Engineer: The target is an MmcQ/YjbR family DNA-binding protein from a Verrucomicrobiales bacterium: MVDSKPVQFIRGTATALPEVEEGSVCNKTAFKAGKKNFLFLGSDGEGYDVKLKLQESLEEAAEFSTGQGESINVGSNGWVDLEFSHDKSLPQPVLVRWIRESYQLLVPRKLHSKLEGN

The starting antibody Fv, with heavy (H:) and light (L:) chains each numbered sequentially: VH: EVQLVESGGGLVQPGGSLRLSCAASGFTISDYYMHWVRQAPGKGLEWVASISLKGGRTSYADSVKGRFTISADTSKNTAYLQMNSLRAEDTAVYYCARLLQYTYRGGRILPDGDYWGQGTLVTVSS VL: DIQMTQSPSSLSASVGDRVTITCRASQSIDDELAWYQQKPGKAPKLLIYSASSLESGVPSRFSGSRSGTDFTLTISSLQPEDFATYYCQQDFDSPRLTFGQGTKVEIK

Computed backbone of the complex, before any changes:
């Protein structure tokens, strides 16, 4: 199955971060650096799902208005679950910020020095 | 008051079909994950299926994938489990559940209740 | 799927005993673990969420803790109403859920 455009964008954004490796966890792709998973991406014929950790963007995630075919759920400890049909996505700048935030929260700081700018 | 009421259980032969219903009241099912969890006699709890209406996604345990279909009718505020190609090992009490979820209010993550129905028995036997 | 290995499968205890039940996840699930109590003929009842948070209305003799991928439910002083079966459940991989196989706590 060929990745949908939103899935391609998420994978590309995650793998562009320093020292990122892809693994497989329970039918999902796990993106990790420094042996720490910071993003989980699942995909099937109905759509795709993303799990990442937020702190500063939790209020933004909680206030996100979802329509049909999309769902954003805040977890108990800042893990946020996103669910979308393949024709839906968050705005790309939002995805970039949230993926980077999850990386910064979970990956050892020694790898952060390779991040360019904000 | 949140309530979940399962129905549609009964006796069925192997290879047969049943459709379970979960009538919800006190909340709108399209706002939540809905789950089916089963328990064979004298055995533990087993997650079966989940649906997210907003996300447009369904998920199934490997033991039922391809045989069971979870769905919902928002106009009736009711979730369903269509069970096909039933086997003896599908014999169980089937629970409908709206499991704990969280909201973000006043700078805090707050729990939003855990609710289960009383279950409906499905017996698959010759 | 994330596997939840629960132990022991059963135990016998007396009223007033301290009871400890453990659950191990096959991978990191952070604090996204719940403990349920189930009595015969009843639906499960949530006791602990987020590994250590007590659900409303649950007695304070129940507590939960985490060390890495090992989770513990403790009943500090067992009461007659606590004889039941207990399950751990992960929701880290929501909507896919995994329960432990259960621990039956019986009167000695």
């Amino acid at each position: 199955m060929v990745d949908s455009k939103p899935v391609q964008f998420i994978r590309g954004t995650a793998t562009a971060l320093p020292e990122v490796e892809e693994g497989s966890v329970c039918n999902k792709t796990a993106f990790k650096a420094g042996k720490k998973n910071f993003l989980f991406l699942g995909s099937d014929g109905e759509g795709y799902d993303v799990k990442l950790k937020l702190q500063e963007s939790l209020e933004e995630a909680a206030e996100f208005s979802t329509g049909q075919g999309e769902s954003i759920n805040v977890g108990s400890n800042g893990w946020v679950d996103l669910e979308f049909s393949h024709d839906k996505s968050l705005p790309q700048p939002v995805l970039v910020r949230w993926i980077r935030e999850s990386y910064q929260l979970l990956v050892p700081r020694k790898l952060h020095s390779k991040l360019e700018g904000n | 008051e949140v309530q979940l009421v399962e129905s549609g259980g009964g006796l069925v032969q192997p290879g047969g079909s049943l459709r379970l219903s979960c009538a919800a009241s006190g909340f709108t099912i399209s706002d939540y994950y809905m789950h089916w969890v089963r328990q064979a006699p004298g055995k533990g709890l087993e997650w079966v299926a989940s649906i997210s209406l907003k996300g447009g996604r369904t998920s199934y345990a490997d033991s039922v994938k391809g045989r069971f279909t979870i769905s919902a009718d928002t106009s009736k505020n009711t979730a369903y489990l269509q069970m096909n190609s039933l086997r003896a090992e599908d014999t169980a009490v089937y629970y409908c559940a709206r499991l704990l979820q969280y909201t973000y209010r006043g700078g805090r993550i707050l729990p939003d209740g855990d609710y289960w129905g009383q279950g409906t028995l499905v017996t698959v036997s010759s | 799927d994330i596997q939840m290995t629960q132990s022991p499968s059963s135990l016998s205890a007396s009223v007033g005993d301290r009871v400890t039940i453990t659950c191990r996840a096959s991978q990191s699930i952070d604090d996204e673990l719940a403990w349920y109590q189930q009595k015969p003929g009843k639906a499960p009842k949530l006791l602990i969420y987020s590994a250590s948070s007590l659900e409303s209305g649950v007695p304070s003799r129940f507590s939960g803790s985490r060390s890495g991928t090992d989770f513990t439910l403790t009943i500090s002083s067992l009461q007659p109403e606590d004889f039941a079966t207990y399950y751990c459940q992960q929701d880290f991989d929501s909507p896919r859920l995994t329960f432990g196989q259960g621990t039956k706590v019986e009167i000695k």

Analyst: All structures and binding outcomes here are computed rather than measured.

Engineer: What does L:D30W in CDR-L1 do?

Analyst: It scores far below the starting design. The aspartate forms a salt bridge with target K53 and hydrogen bonds with N77 and W79. Tryptophan leaves the complex without a reliable pose, so I can only infer that a bulky ring suits this polar spot poorly.

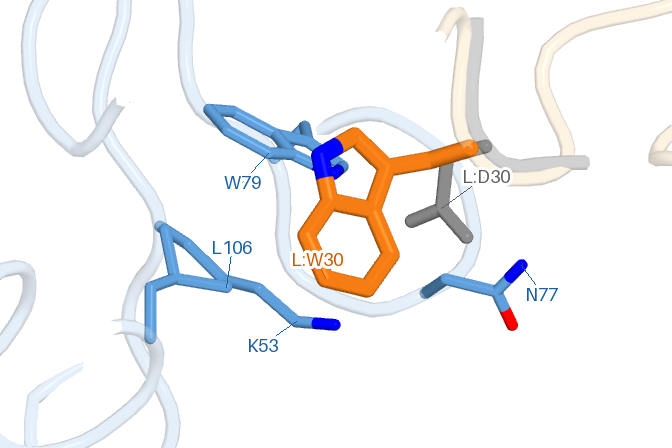
L:D30W near target K53, N77 and W79, with the old side chain gray, the new one orange and the target blue. Only one of the repeated predictions is pictured each time, with dashes for its possible hydrogen bonds; the text follows the consensus of the predictions, so the two can differ.

Engineer: And L:P95D, in CDR-L3?

Analyst: The calculation strongly disfavors it. Proline only grazes target E83, and with aspartate the binding arrangement is uncertain. Adding negative charge near target E83 and D49 may be the problem.

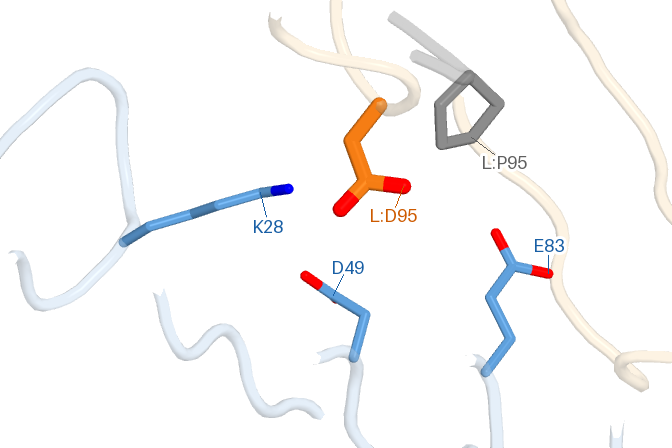
L:P95D laid onto the earlier design's pose, with target K28, D49 and E83.

Engineer: What about its neighbor, L:S94R?

Analyst: This candidate is predicted to bind better and becomes the running best. Serine only brushes target K28, whereas arginine reaches D81 for a salt bridge, apparently outweighing the like charge of nearby K51. H:R57 also gains a salt bridge with target E46.

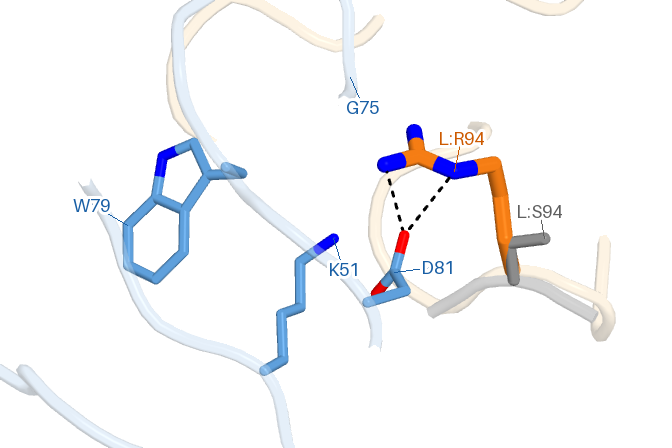
L:S94R with target K51, W79 and D81.

Engineer: How does H:G56I in CDR-H2 fare on top of that?

Analyst: It is superior by the score, so it carries forward. Glycine hardly meets target E46, while isoleucine rests against the target loop at G69. That added nonpolar contact plausibly helps, even though L:E32 loses its salt bridge with target K51.

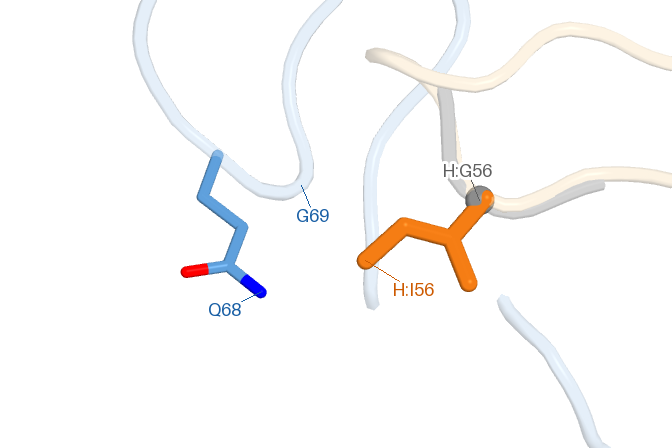
H:G56I beside target Q68 and G69.

Engineer: Suppose we then make L:R94Y.

Analyst: That falls far below the running best in score. The salt bridge to target D81 disappears, and tyrosine only skims K28 and D81. L:E32 regains its pairing with target K51, but arginine stays. The ring seems to add bulk without finding a useful partner.

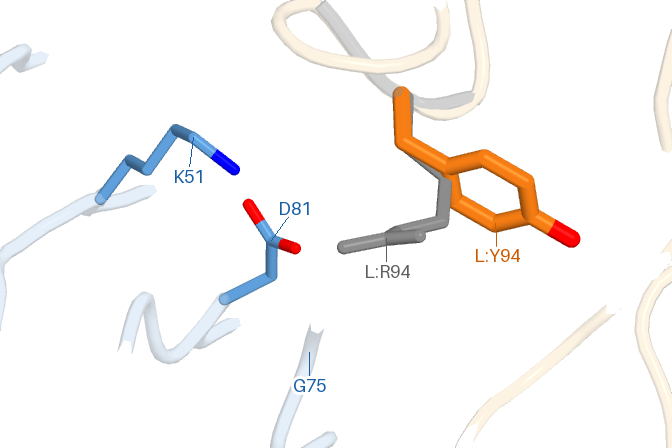
L:R94Y with target K51, G75 and D81.

Engineer: What happens with H:S52N+H:G55S, both in CDR-H2?

Analyst: The calculation favors the pair, and both join the running best. Asparagine keeps the serine's hydrogen bond to target E83 and adds one to S71. H:S55 lies against E83 and hydrogen bonds to it, where glycine made only glancing contact. H:K54 also settles against target S71, while H:R57 trades close contact with E83 for D49. The richer polar network may explain the gain, but neither mutation can be credited separately.

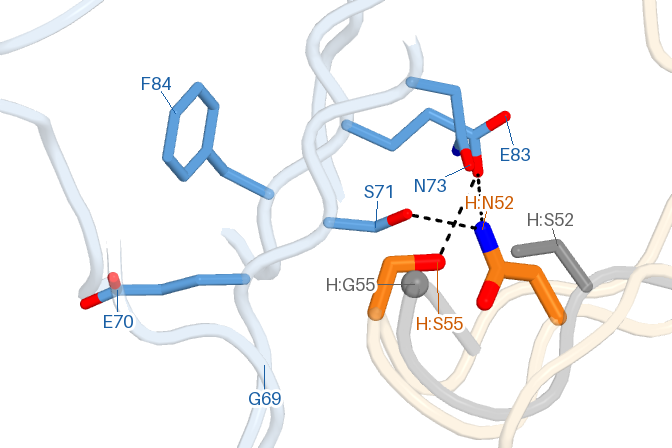
H:S52N+H:G55S with target S71, N73 and E83.

Engineer: Does H:S30R in CDR-H1 change anything?

Analyst: It scores level with the running best and is not kept. Neither side chain has a lasting contact with the target, so the new charge has no evident partner.

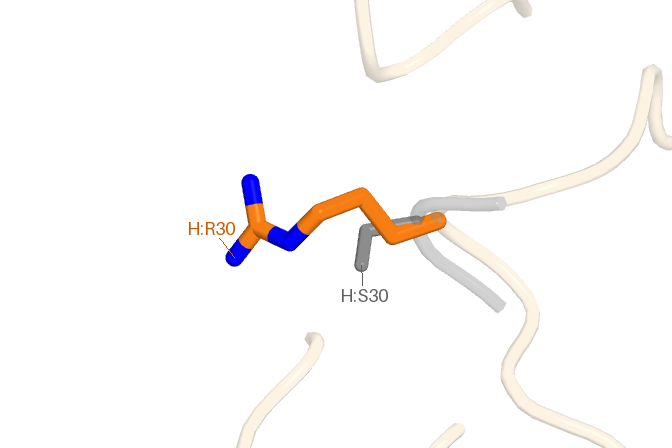
H:S30R, with no target residue close enough to draw.

Engineer: Back in CDR-L3, how about L:P95H?

Analyst: Predicted binding is about the same, so proline stays. Histidine goes beyond proline's faint contact, hydrogen bonding to target K28 and E83 and leaning on D49. However, H:R57 loses its packing against target Y48 and D49, so gains and losses may cancel.

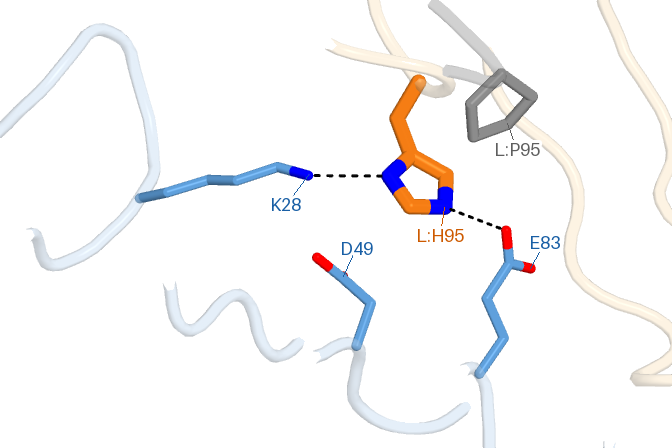
L:P95H with target K28, D49 and E83.

Engineer: And H:N52Y?

Analyst: It is inferior to the running best by the score. Asparagine's hydrogen bonds to target S71 and E83 vanish, tyrosine merely brushes S71 and N73, and H:K54 slips off S71. This position appears to need a small polar side chain.

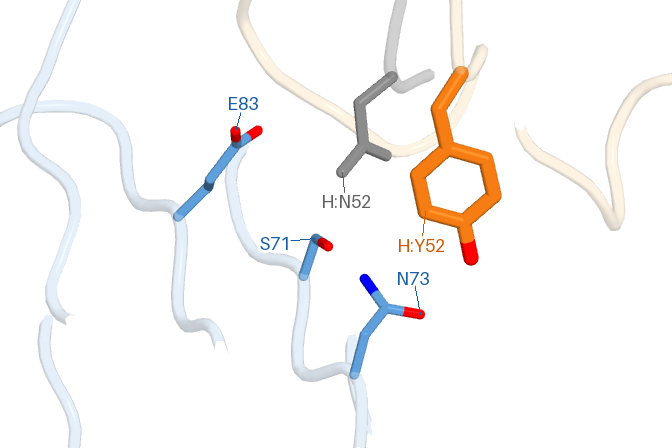
H:N52Y with target S71, N73 and E83.

Engineer: What does L:D30T give?

Analyst: A candidate predicted to bind worse. In the running best, aspartate both touches target W79 and hydrogen bonds to it; threonine keeps only the touch. L:F92 also loses W79 and H:I109 loses target S76, although L:Q27 picks up V25. Aspartate's hydrogen bond may help organize this patch.

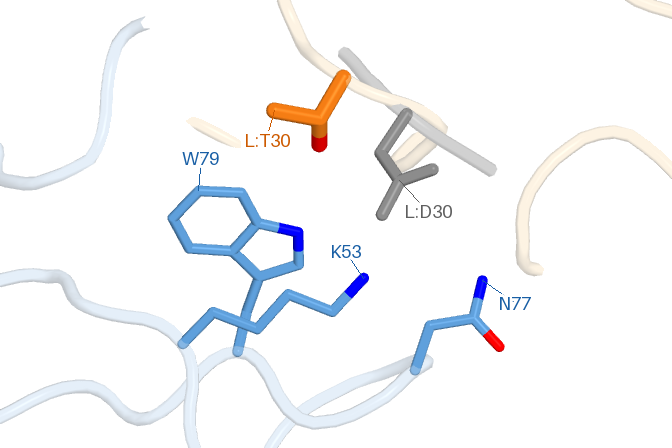
L:D30T with target K53, N77 and W79.

Engineer: Nearby in CDR-L1, what of L:E32Q?

Analyst: The calculation shows no clear preference, and glutamate remains. It has only slight contact with target S76 and W79, whereas glutamine hydrogen bonds to K51 and S76 and sits against W79. L:D31 also bonds to S76, but H:I109 loses contact there. Extra hydrogen bonds need not bring a net gain.

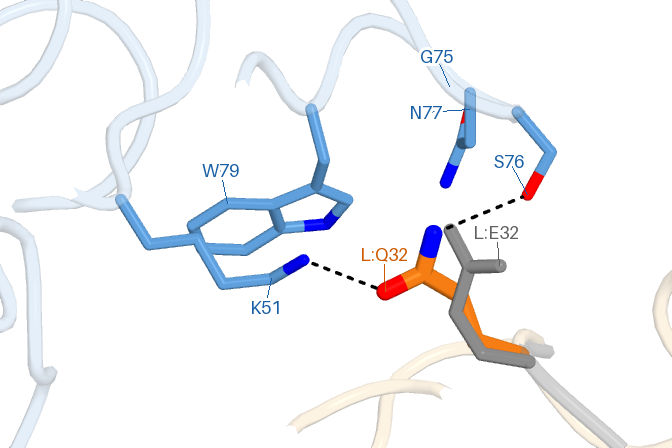
L:E32Q with target K51, S76 and W79.

Engineer: How does L:F92N in CDR-L3 compare?

Analyst: It scores below the running best. The phenylalanine ring nestles against target F40, K51 and W79, while asparagine retains only the backbone hydrogen bond to K51. Other contacts shift too, including a lost bond from H:T58 to target E46, but the missing aromatic packing is the likeliest cause.

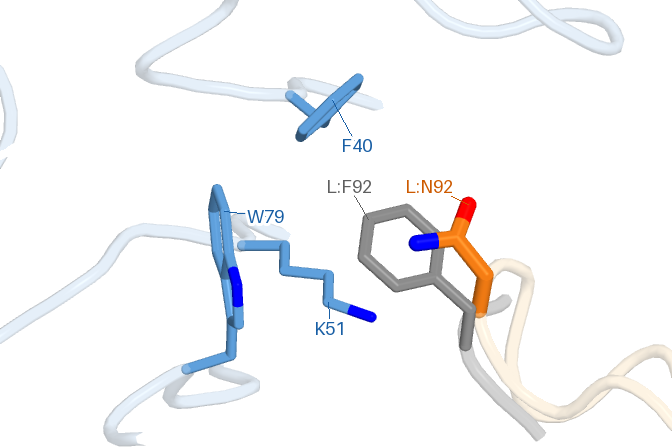
L:F92N with target F40, K51 and W79.

Engineer: What about combining H:S30R+L:R94S?

Analyst: The score is about unchanged, and the running best stands. H:R30 still finds no stable partner. L:S94 gives up the salt bridge to target D81 and the like-charge approach to K51, and just grazes K28. Since H:S30R alone is neutral, arginine at L:94 seems dispensable in this background, and the contacts don't explain why it helps earlier. It also suggests that tyrosine's penalty involves more than a lost salt bridge.

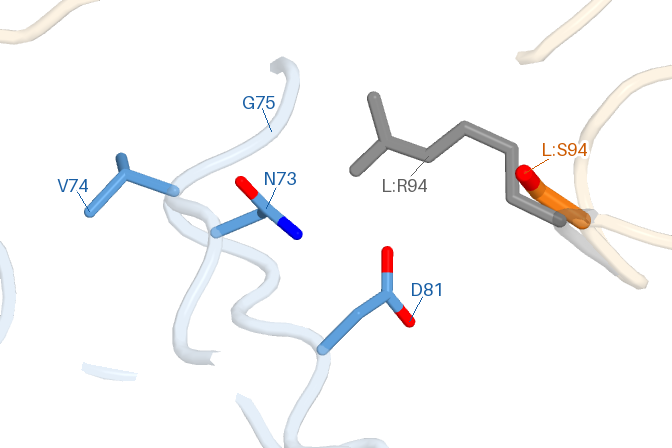
L:R94S with target N73, V74, G75 and D81.

Engineer: And H:L100N+H:T103V, in CDR-H3?

Analyst: Neither favored nor disfavored by the calculation, the pair is left out. Neither position engages the target steadily, before or after. Elsewhere, contacts form with target N73, L58 and N77 while those from H:K54 to S71 and H:T58 to E46 go, with no clear net effect.

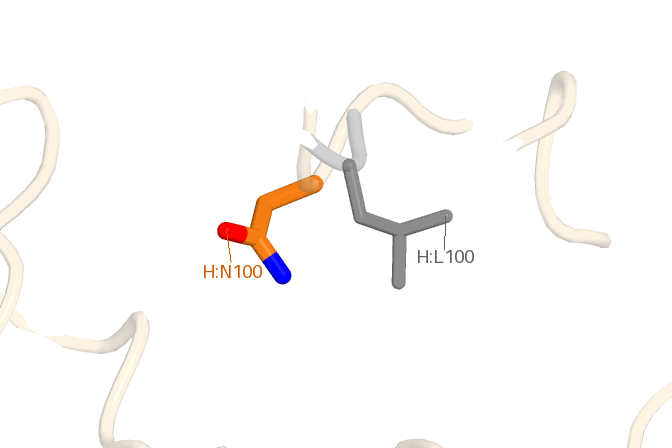
H:L100N, with no target residue close enough to draw.

Engineer: Which design is best overall?

Analyst: The one carrying L:S94R+H:G56I+H:S52N+H:G55S, which scores far above the start and has a confidently predicted interface: VH: EVQLVESGGGLVQPGGSLRLSCAASGFTISDYYMHWVRQAPGKGLEWVASINLKSIRTSYADSVKGRFTISADTSKNTAYLQMNSLRAEDTAVYYCARLLQYTYRGGRILPDGDYWGQGTLVTVSS VL: DIQMTQSPSSLSASVGDRVTITCRASQSIDDELAWYQQKPGKAPKLLIYSASSLESGVPSRFSGSRSGTDFTLTISSLQPEDFATYYCQQDFDRPRLTFGQGTKVEIK

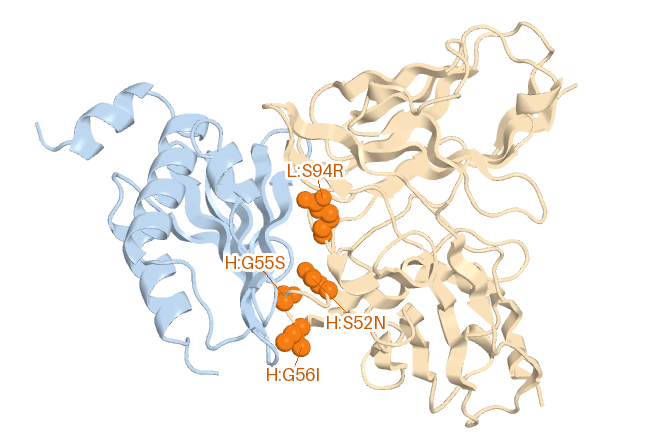
The final complex, with the target pale blue, the binder pale orange and the changed side chains as orange spheres.

Engineer: So what does this target want from a binder?

Analyst: The predictions favor compact hydrogen-bonding side chains at H:52 and H:55 around target E83, alongside H:Y33, with isoleucine at H:56 against target G69. On the light chain, they favor aromatic L:F92 against target F40, K51 and W79, and aspartate at L:30 bonding to W79. Arginine at L:94 suits target D81, though serine appears to do as well once CDR-H2 is changed.

Other modelled contacts are never mutated here, so their weight is uncertain. H:R57 pairs with target D44 and D49, L:D93 pairs with K28, and H:K54 bonds to the backbone from Q68 to E70. H:Y102, H:Y104 and H:I109 cover target V74 to S76 and the helix face at L58, E59 and A62.

The calculation disfavors large rings at L:30, L:94 and H:52, an acid at L:95, threonine at L:30 and asparagine at L:92. The mutations at positions without steady target contact bring no predicted gain.